Design review of a minibinder against an Actinomycetes PIN domain-containing protein

Target sequence: MASGGLVRTVVYDTGALLAADRGSPDFLALHDELSAARVRPVVPVVVLAQAWRGGPQHRVSRILKGCDIVADDERIGRAAGVACGASGTADIVDAIVVVTAVQHQAAVITSDADDLRHLADSIGMKLSLFEV

Starting binder, 83 residues: SLSRKEREDLVLNPILYRIHERVSAILEKDPEKGDKVSALTKAKVAASGDTSDVGVGNAYKEAAKEVLPPETMSRIISAARSQ

Predicted starting complex, target first:
Amino acid sequence: MASGGLVRTVVYDTGALLAADRGSPDFLALHDELSAARVRPVVPVVVLAQAWRGGPQHRVSRILKGCDIVADDERIGRAAGVACGASGTADIVDAIVVVTAVQHQAAVITSDADDLRHLADSIGMKLSLFEV
Amino acid sequence: SLSRKEREDLVLNPILYRIHERVSAILEKDPEKGDKVSALTKAKVAASGDTSDVGVGNAYKEAAKEVLPPETMSRIISAARSQ
Repeated sequence: MASGGLVRTVVYDTGALLAADRGSPDFLALHDELSAARVRPVVPVVVLAQAWRGGPQHRVSRILKGCDIVADDERIGRAAGVACGASGTADIVDAIVVVTAVQHQAAVITSDADDLRHLADSIGMKLSLFEV
Repeated sequence: SLSRKEREDLVLNPILYRIHERVSAILEKDPEKGDKVSALTKAKVAASGDTSDVGVGNAYKEAAKEVLPPETMSRIISAARSQ
């Protein structure tokens, strides 16, 4: 009888950052509520690369100031490669999002939960996914 | 799109995680109290019928409040909300 599916934090994928860029009130409110709870979301650096186009993107900039931007390493890279092989996908960014979320004991905030669910299922990992 | 309940649960979930981690660290050193908290947690989940992650996490918090000193639990909960 343990924490089961409790999470330490959340990961934002590219779709979440793009929702911020568009000014999604629901996403911006969620981010502010997480900040008030002292949760610092994790953003993989490859996700930043997909969302950042040089500015001005003031909403994305504000969101990122409250996040931990993390680079992948060899361990994450190998795990992402395994996930791609197991799932039959070539989407390395989605794979890095999934394996990063597992490493950080995180749920994922995404615009496309089905693709991430397929990846997580393919490597036998349970992952909490929330669409924005 | 996120429902209001999903958003509230997403915010509450990491707070309950922090509470669980602090309580579990104490109970690791006191197996008799750990067993009592575990049994109470199961009973509370059965009574509430809420087997969601947040529901089980809340049952664990409430069970710990019955077993650990009130000042200890107050500090743990306050720290989890303001960390």

The site combines the target's N-terminal loop (including L6, V7 and R8), a helix carrying D26, L30, E33 and A37, the following loop at R38 and V39, and strand residues I109 and F130. It offers hydrophobic surface, acidic side chains and accessible backbone, which the binder meets mainly through helix 1.

All structures and binding effects here are computed predictions, plausible but unmeasured. Each round is compared with the working design, the best one up to that point.

Round 1. Y17I is predicted to impair binding severely. In helix 1, the tyrosine lies against target L6, V7 and R8 and hydrogen-bonds to Q105. Isoleucine, shorter and without a hydroxyl, keeps only L6 and R8, and binder L2 loses its backbone bond to target E131. New contacts, including a salt bridge from binder E21 to target R8, apparently cannot compensate.

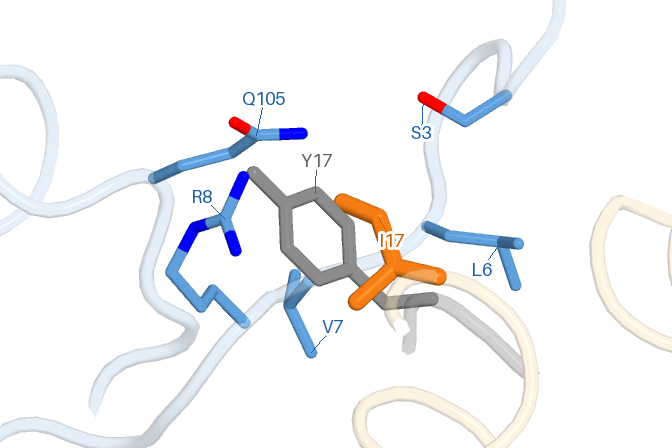
Y17I near target L6, V7, R8 and Q105, with the old side chain gray, the new one orange and target residues blue. These views use one predicted model apiece and draw its polar contacts as dashes; a bond that most other predictions lack is treated as absent in the text.

Round 2. L10M+D53E is expected to give a weaker binder. Methionine in helix 1 meets the same target residues as leucine: L30, I109 and F130. Glutamate in helix 3 stays against target G5 and adds a hydrogen bond to S128. These contacts do not explain the decline, and either replacement could be responsible.

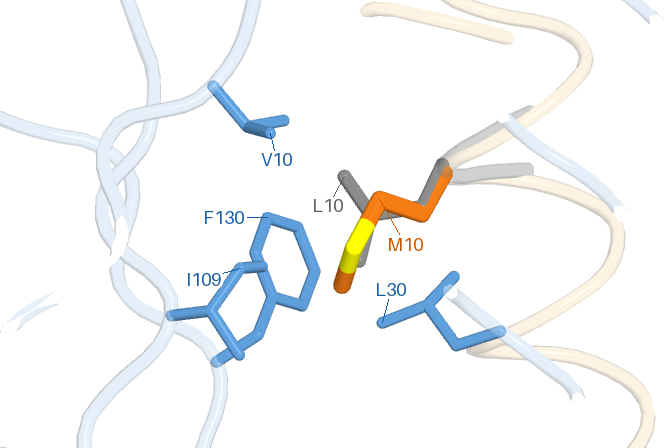
L10M among target V10, L30, I109 and F130.

Round 3. With S1K+L10Y, the design is much less likely to bind, by the model. Beforehand, the terminal S1 only grazes target E131, while L10 rests on target L30, I109 and F130. The variant cannot be placed reliably. A bulky, polar-tipped ring may fit that hydrophobic patch poorly, though the lysine could contribute.

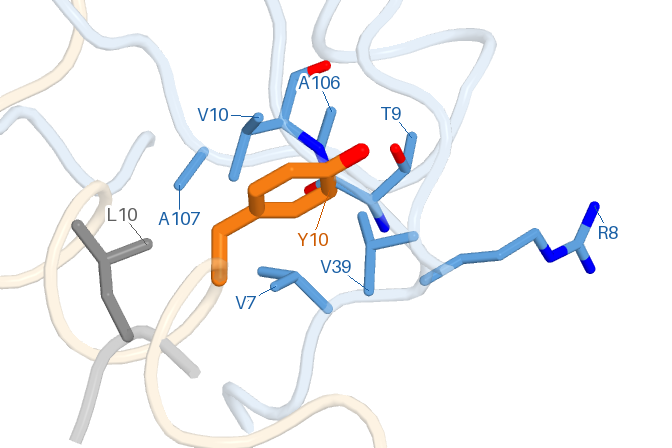
L10Y laid onto the earlier design's pose, near target V7, V10, V39 and A107.

Round 4. R7Y is predicted to diminish binding sharply. This helix 1 arginine forms salt bridges with target D26 and E33 and lies along L30. With tyrosine, no dependable binding arrangement emerges, suggesting that a neutral ring cannot stand in for a flexible, positive side chain here.

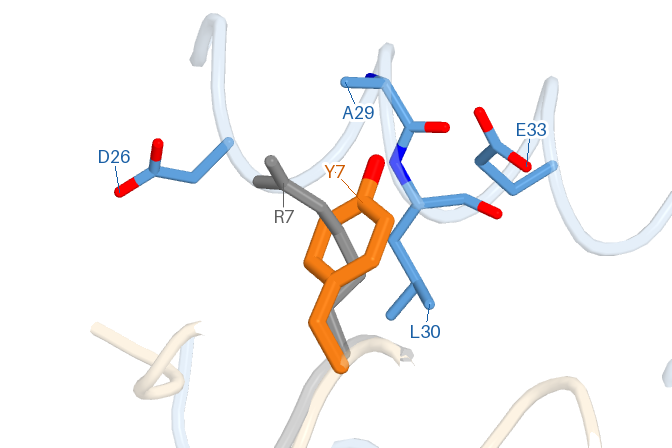
R7Y beside target D26, A29, L30 and E33.

Round 5. R81L is expected to make a far weaker binder. R81, in helix 4, has no lasting contact with the target, yet the variant's placement becomes uncertain. The contacts offer no explanation; an effect on the binder's own fold is possible.

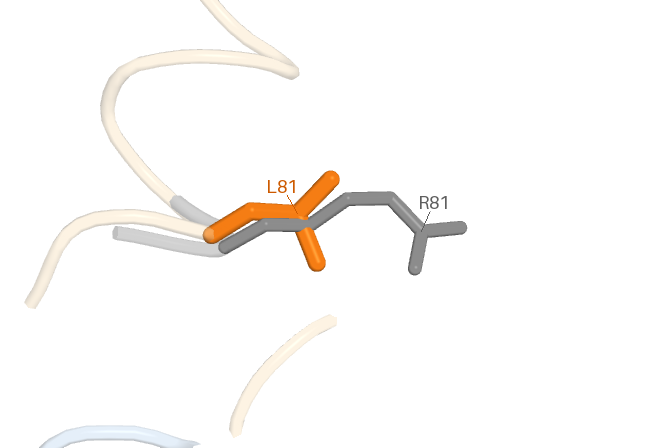
R81L laid onto the earlier design's pose, with no target residue close enough to draw.

Round 6. P14S is predicted to improve binding and enters the working design. Proline rests against target V39, whereas serine only brushes V7 and V39, and binder N13 loses its packing against target V7. Since contact decreases, the benefit may come from the backbone: proline lacks an amide hydrogen and can strain helix 1.

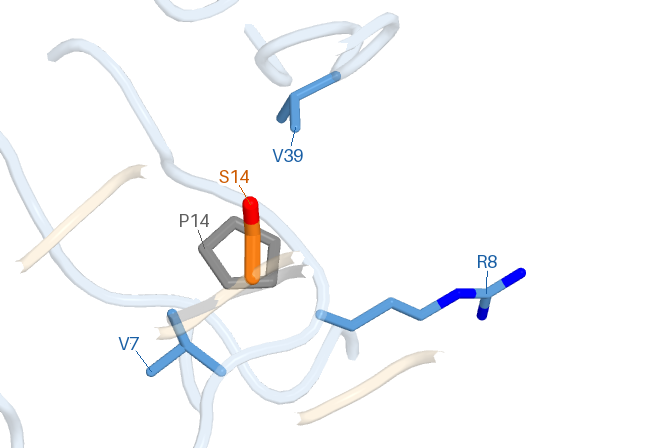
P14S near target V7, R8 and V39.

Round 7. R18Y+S24Y, both in helix 1, makes binding less likely, by the model. R18 hydrogen-bonds to the backbone of target A37 and R38, while Y18 finds no steady partner. Y24 turns a glancing contact with target M1 into packing, and S14 gains a bond to the target R8 backbone, among other additions. Losing the arginine's bonds plausibly outweighs these gains.

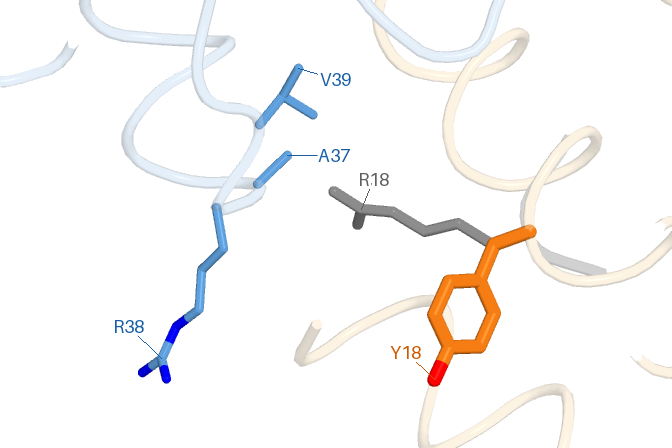
R18Y beside target A37, R38 and V39.

Round 8. L16Q is predicted to impair binding greatly. Both side chains reach from helix 1 to target L6, so the partner is unchanged. The likely difference is chemical, since a polar amide makes a poor cover for a leucine.

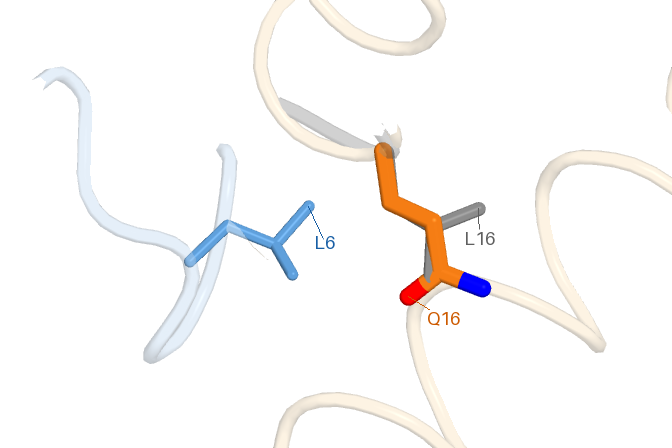
L16Q next to target L6.

Round 9. D53P+N58L leaves predicted binding about the same and is not kept. Within helix 3, proline meets target G5 as aspartate does, and neither residue at 58 engages the target consistently. The charge at 53 therefore seems dispensable, unless the replacements offset each other.

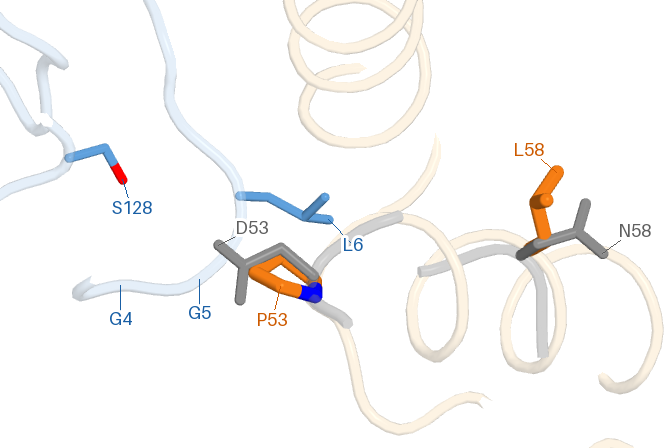
D53P+N58L with target G4, G5, L6 and S128.

Round 10. R7L+Y17F is expected to be a much weaker binder. It removes both the charge that pairs with target D26 and E33 and the hydroxyl that bonds to target Q105. No trustworthy complex results, so it is unclear whether the remaining ring still covers the target's N-terminal loop, or what the hydroxyl alone is worth.

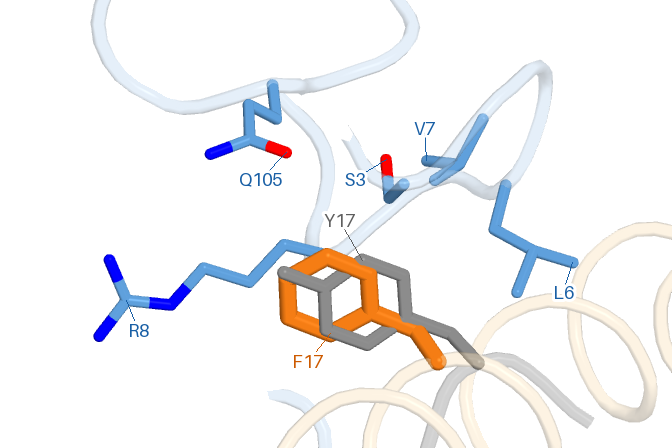
Y17F among target S3, L6, V7, R8 and Q105.

Round 11. With S38F+G57W, binding is about as likely as before, by the model, and the working design stands. In helix 2, position 38 trades a faint contact with target M1 for packing against L6. In helix 3, position 57 loses its light touch on L6. Binder L2 gains target D26 and F27, but N13 and R18 lose bonds to the backbone of target V7 and R38, respectively. Gains and losses may cancel.

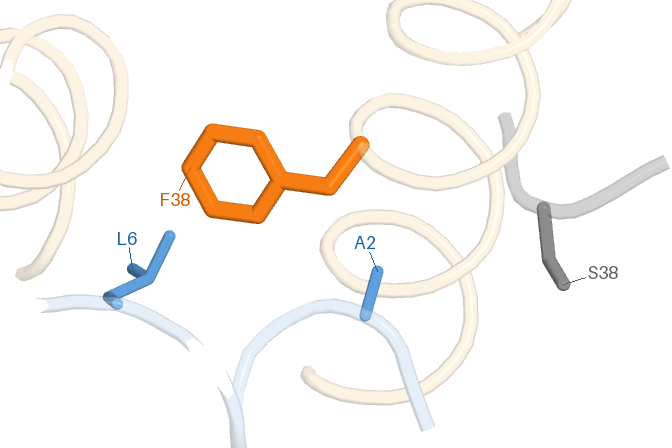
S38F near target A2 and L6, with the old binder laid onto the new pose.

Round 12. S14V+S38E is predicted to boost binding greatly, and both replacements are carried forward. Valine settles against target V39, which serine scarcely reaches, while glutamate, like the serine before it, only skims target M1. Binder L2 gains contact with target D26 and loses its backbone bond to E131. Hydrophobic packing at 14 is a plausible cause, but its share cannot be separated from that of E38.

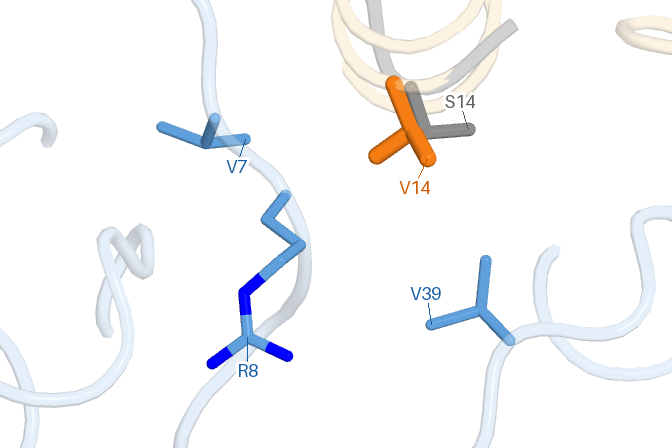
S14V beside target V7, R8 and V39.

Round 13. L2K+R7L is predicted to diminish binding markedly. From the binder's opening loop, L2 contacts target D26, L30, F130 and V132; lysine reaches only F130 and E131. L7 still touches target L30 and E33 but cannot form salt bridges, and binder L10 loses target L30. Both hydrophobic burial and charge pairing appear to suffer.

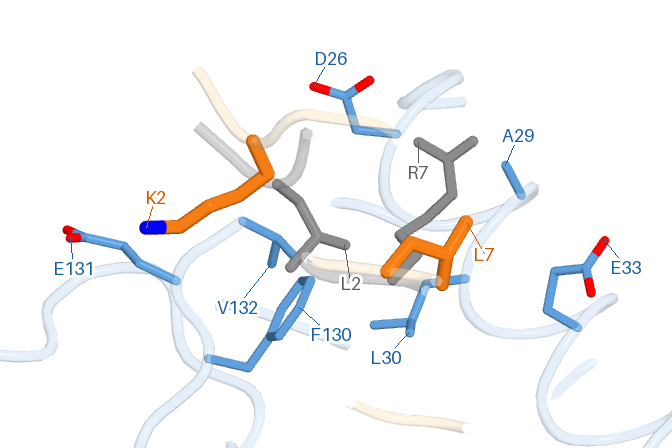
L2K+R7L with target D26, L30, E33, F130, E131 and V132.

Round 14. R7W+L10F is far less likely to bind, by the model. In the working design, R7 pairs with the target's acids and L10 nestles against target V10, L30 and F130. The variant has no reliable placement. Lost charge and crowding by the larger rings are both possible causes.

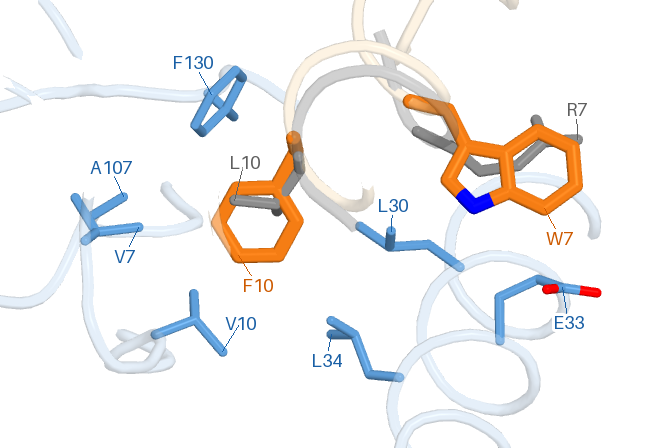
R7W+L10F among target V10, L30, E33, L34 and F130.

Round 15. R18I is expected to yield a much weaker binder. Isoleucine cannot reproduce arginine's hydrogen bonds to the backbone of target A37 and R38, and makes no stable contact. Binder S82 also loses its bond to target R38, and binder E6 leaves target F130. This single replacement supports the reading of round 7: that backbone seems to need a long hydrogen-bond donor.

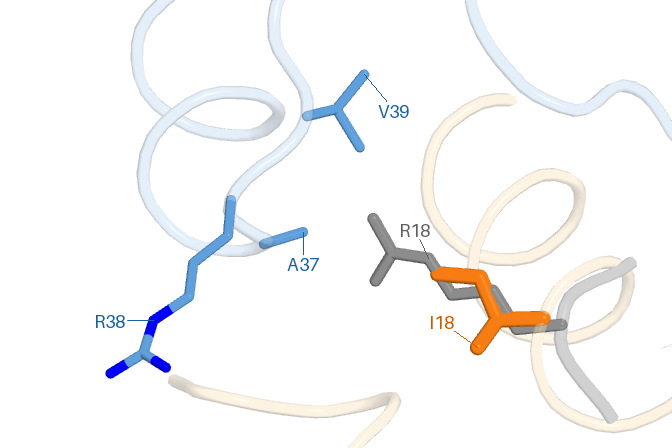
R18I near target A37, R38 and V39.

Round 16. V14I+G34A is predicted to leave binding essentially unchanged and is not adopted. Isoleucine extends valine's contact with target V39 to V7 and R8, while binder E6 loses target F130. Position 34, in helix 2, has no steady target partner either way. The extra bulk seems tolerated without clear benefit.

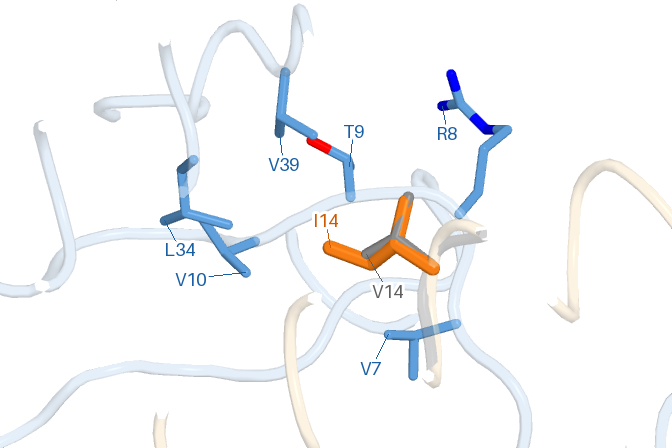
V14I among target V7, R8, V10, L34 and V39.

Round 17. D53L is predicted to impair binding. Leucine sits against target G5 just as aspartate does, so the contacts leave the result unexplained. Lost charge alone is an unconvincing reason, because proline is tolerated in round 9.

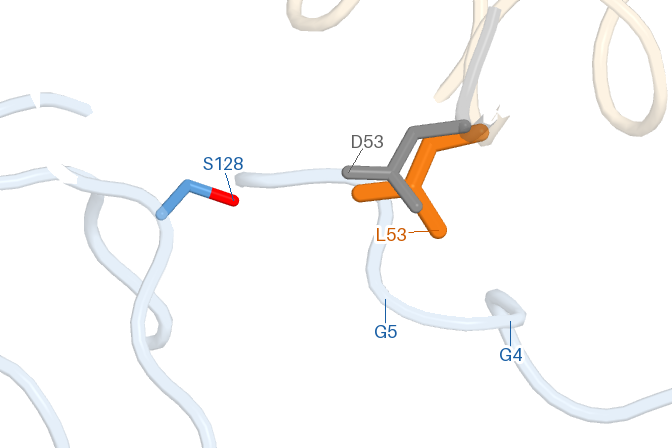
D53L beside target G4, G5 and S128.

The best design overall comes from round 12. It differs from the start by P14V+S38E and is expected to be a much stronger binder, with a confidently modelled interface.

Final sequence: SLSRKEREDLVLNVILYRIHERVSAILEKDPEKGDKVEALTKAKVAASGDTSDVGVGNAYKEAAKEVLPPETMSRIISAARSQ

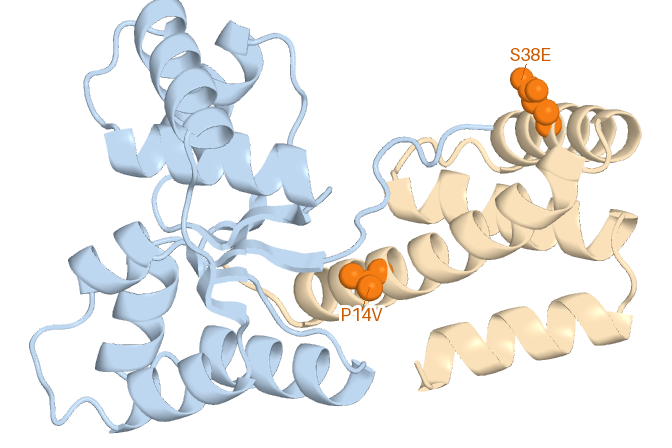
The final complex, with the target pale blue, the binder pale orange and the side chains changed by P14V+S38E as orange spheres.

The predictions favor an interface carried by helix 1 and the loop before it. They favor arginine at binder position 7, pairing with target D26 and E33, and arginine at 18, bonding to the backbone of target A37 and R38. Tyrosine at 17 covers the target's N-terminal loop and reaches Q105. Leucine suits positions 2 and 10, around target L30 and F130, although both are changed only alongside other residues. It also suits 16, against target L6. At 14, valine or isoleucine against target V39 fares best, in designs that also carry E38.

The predictions argue against proline at 14, a polar residue at 16, isoleucine at 17, giving up the arginine at 7 or 18 and, less certainly, aromatic rings at 10. Binder positions 34, 38, 57 and 58 appear more permissive. Sparse contact does not make a position safe to change, however: leucine at 53 is predicted to diminish binding, and leucine at 81 greatly so.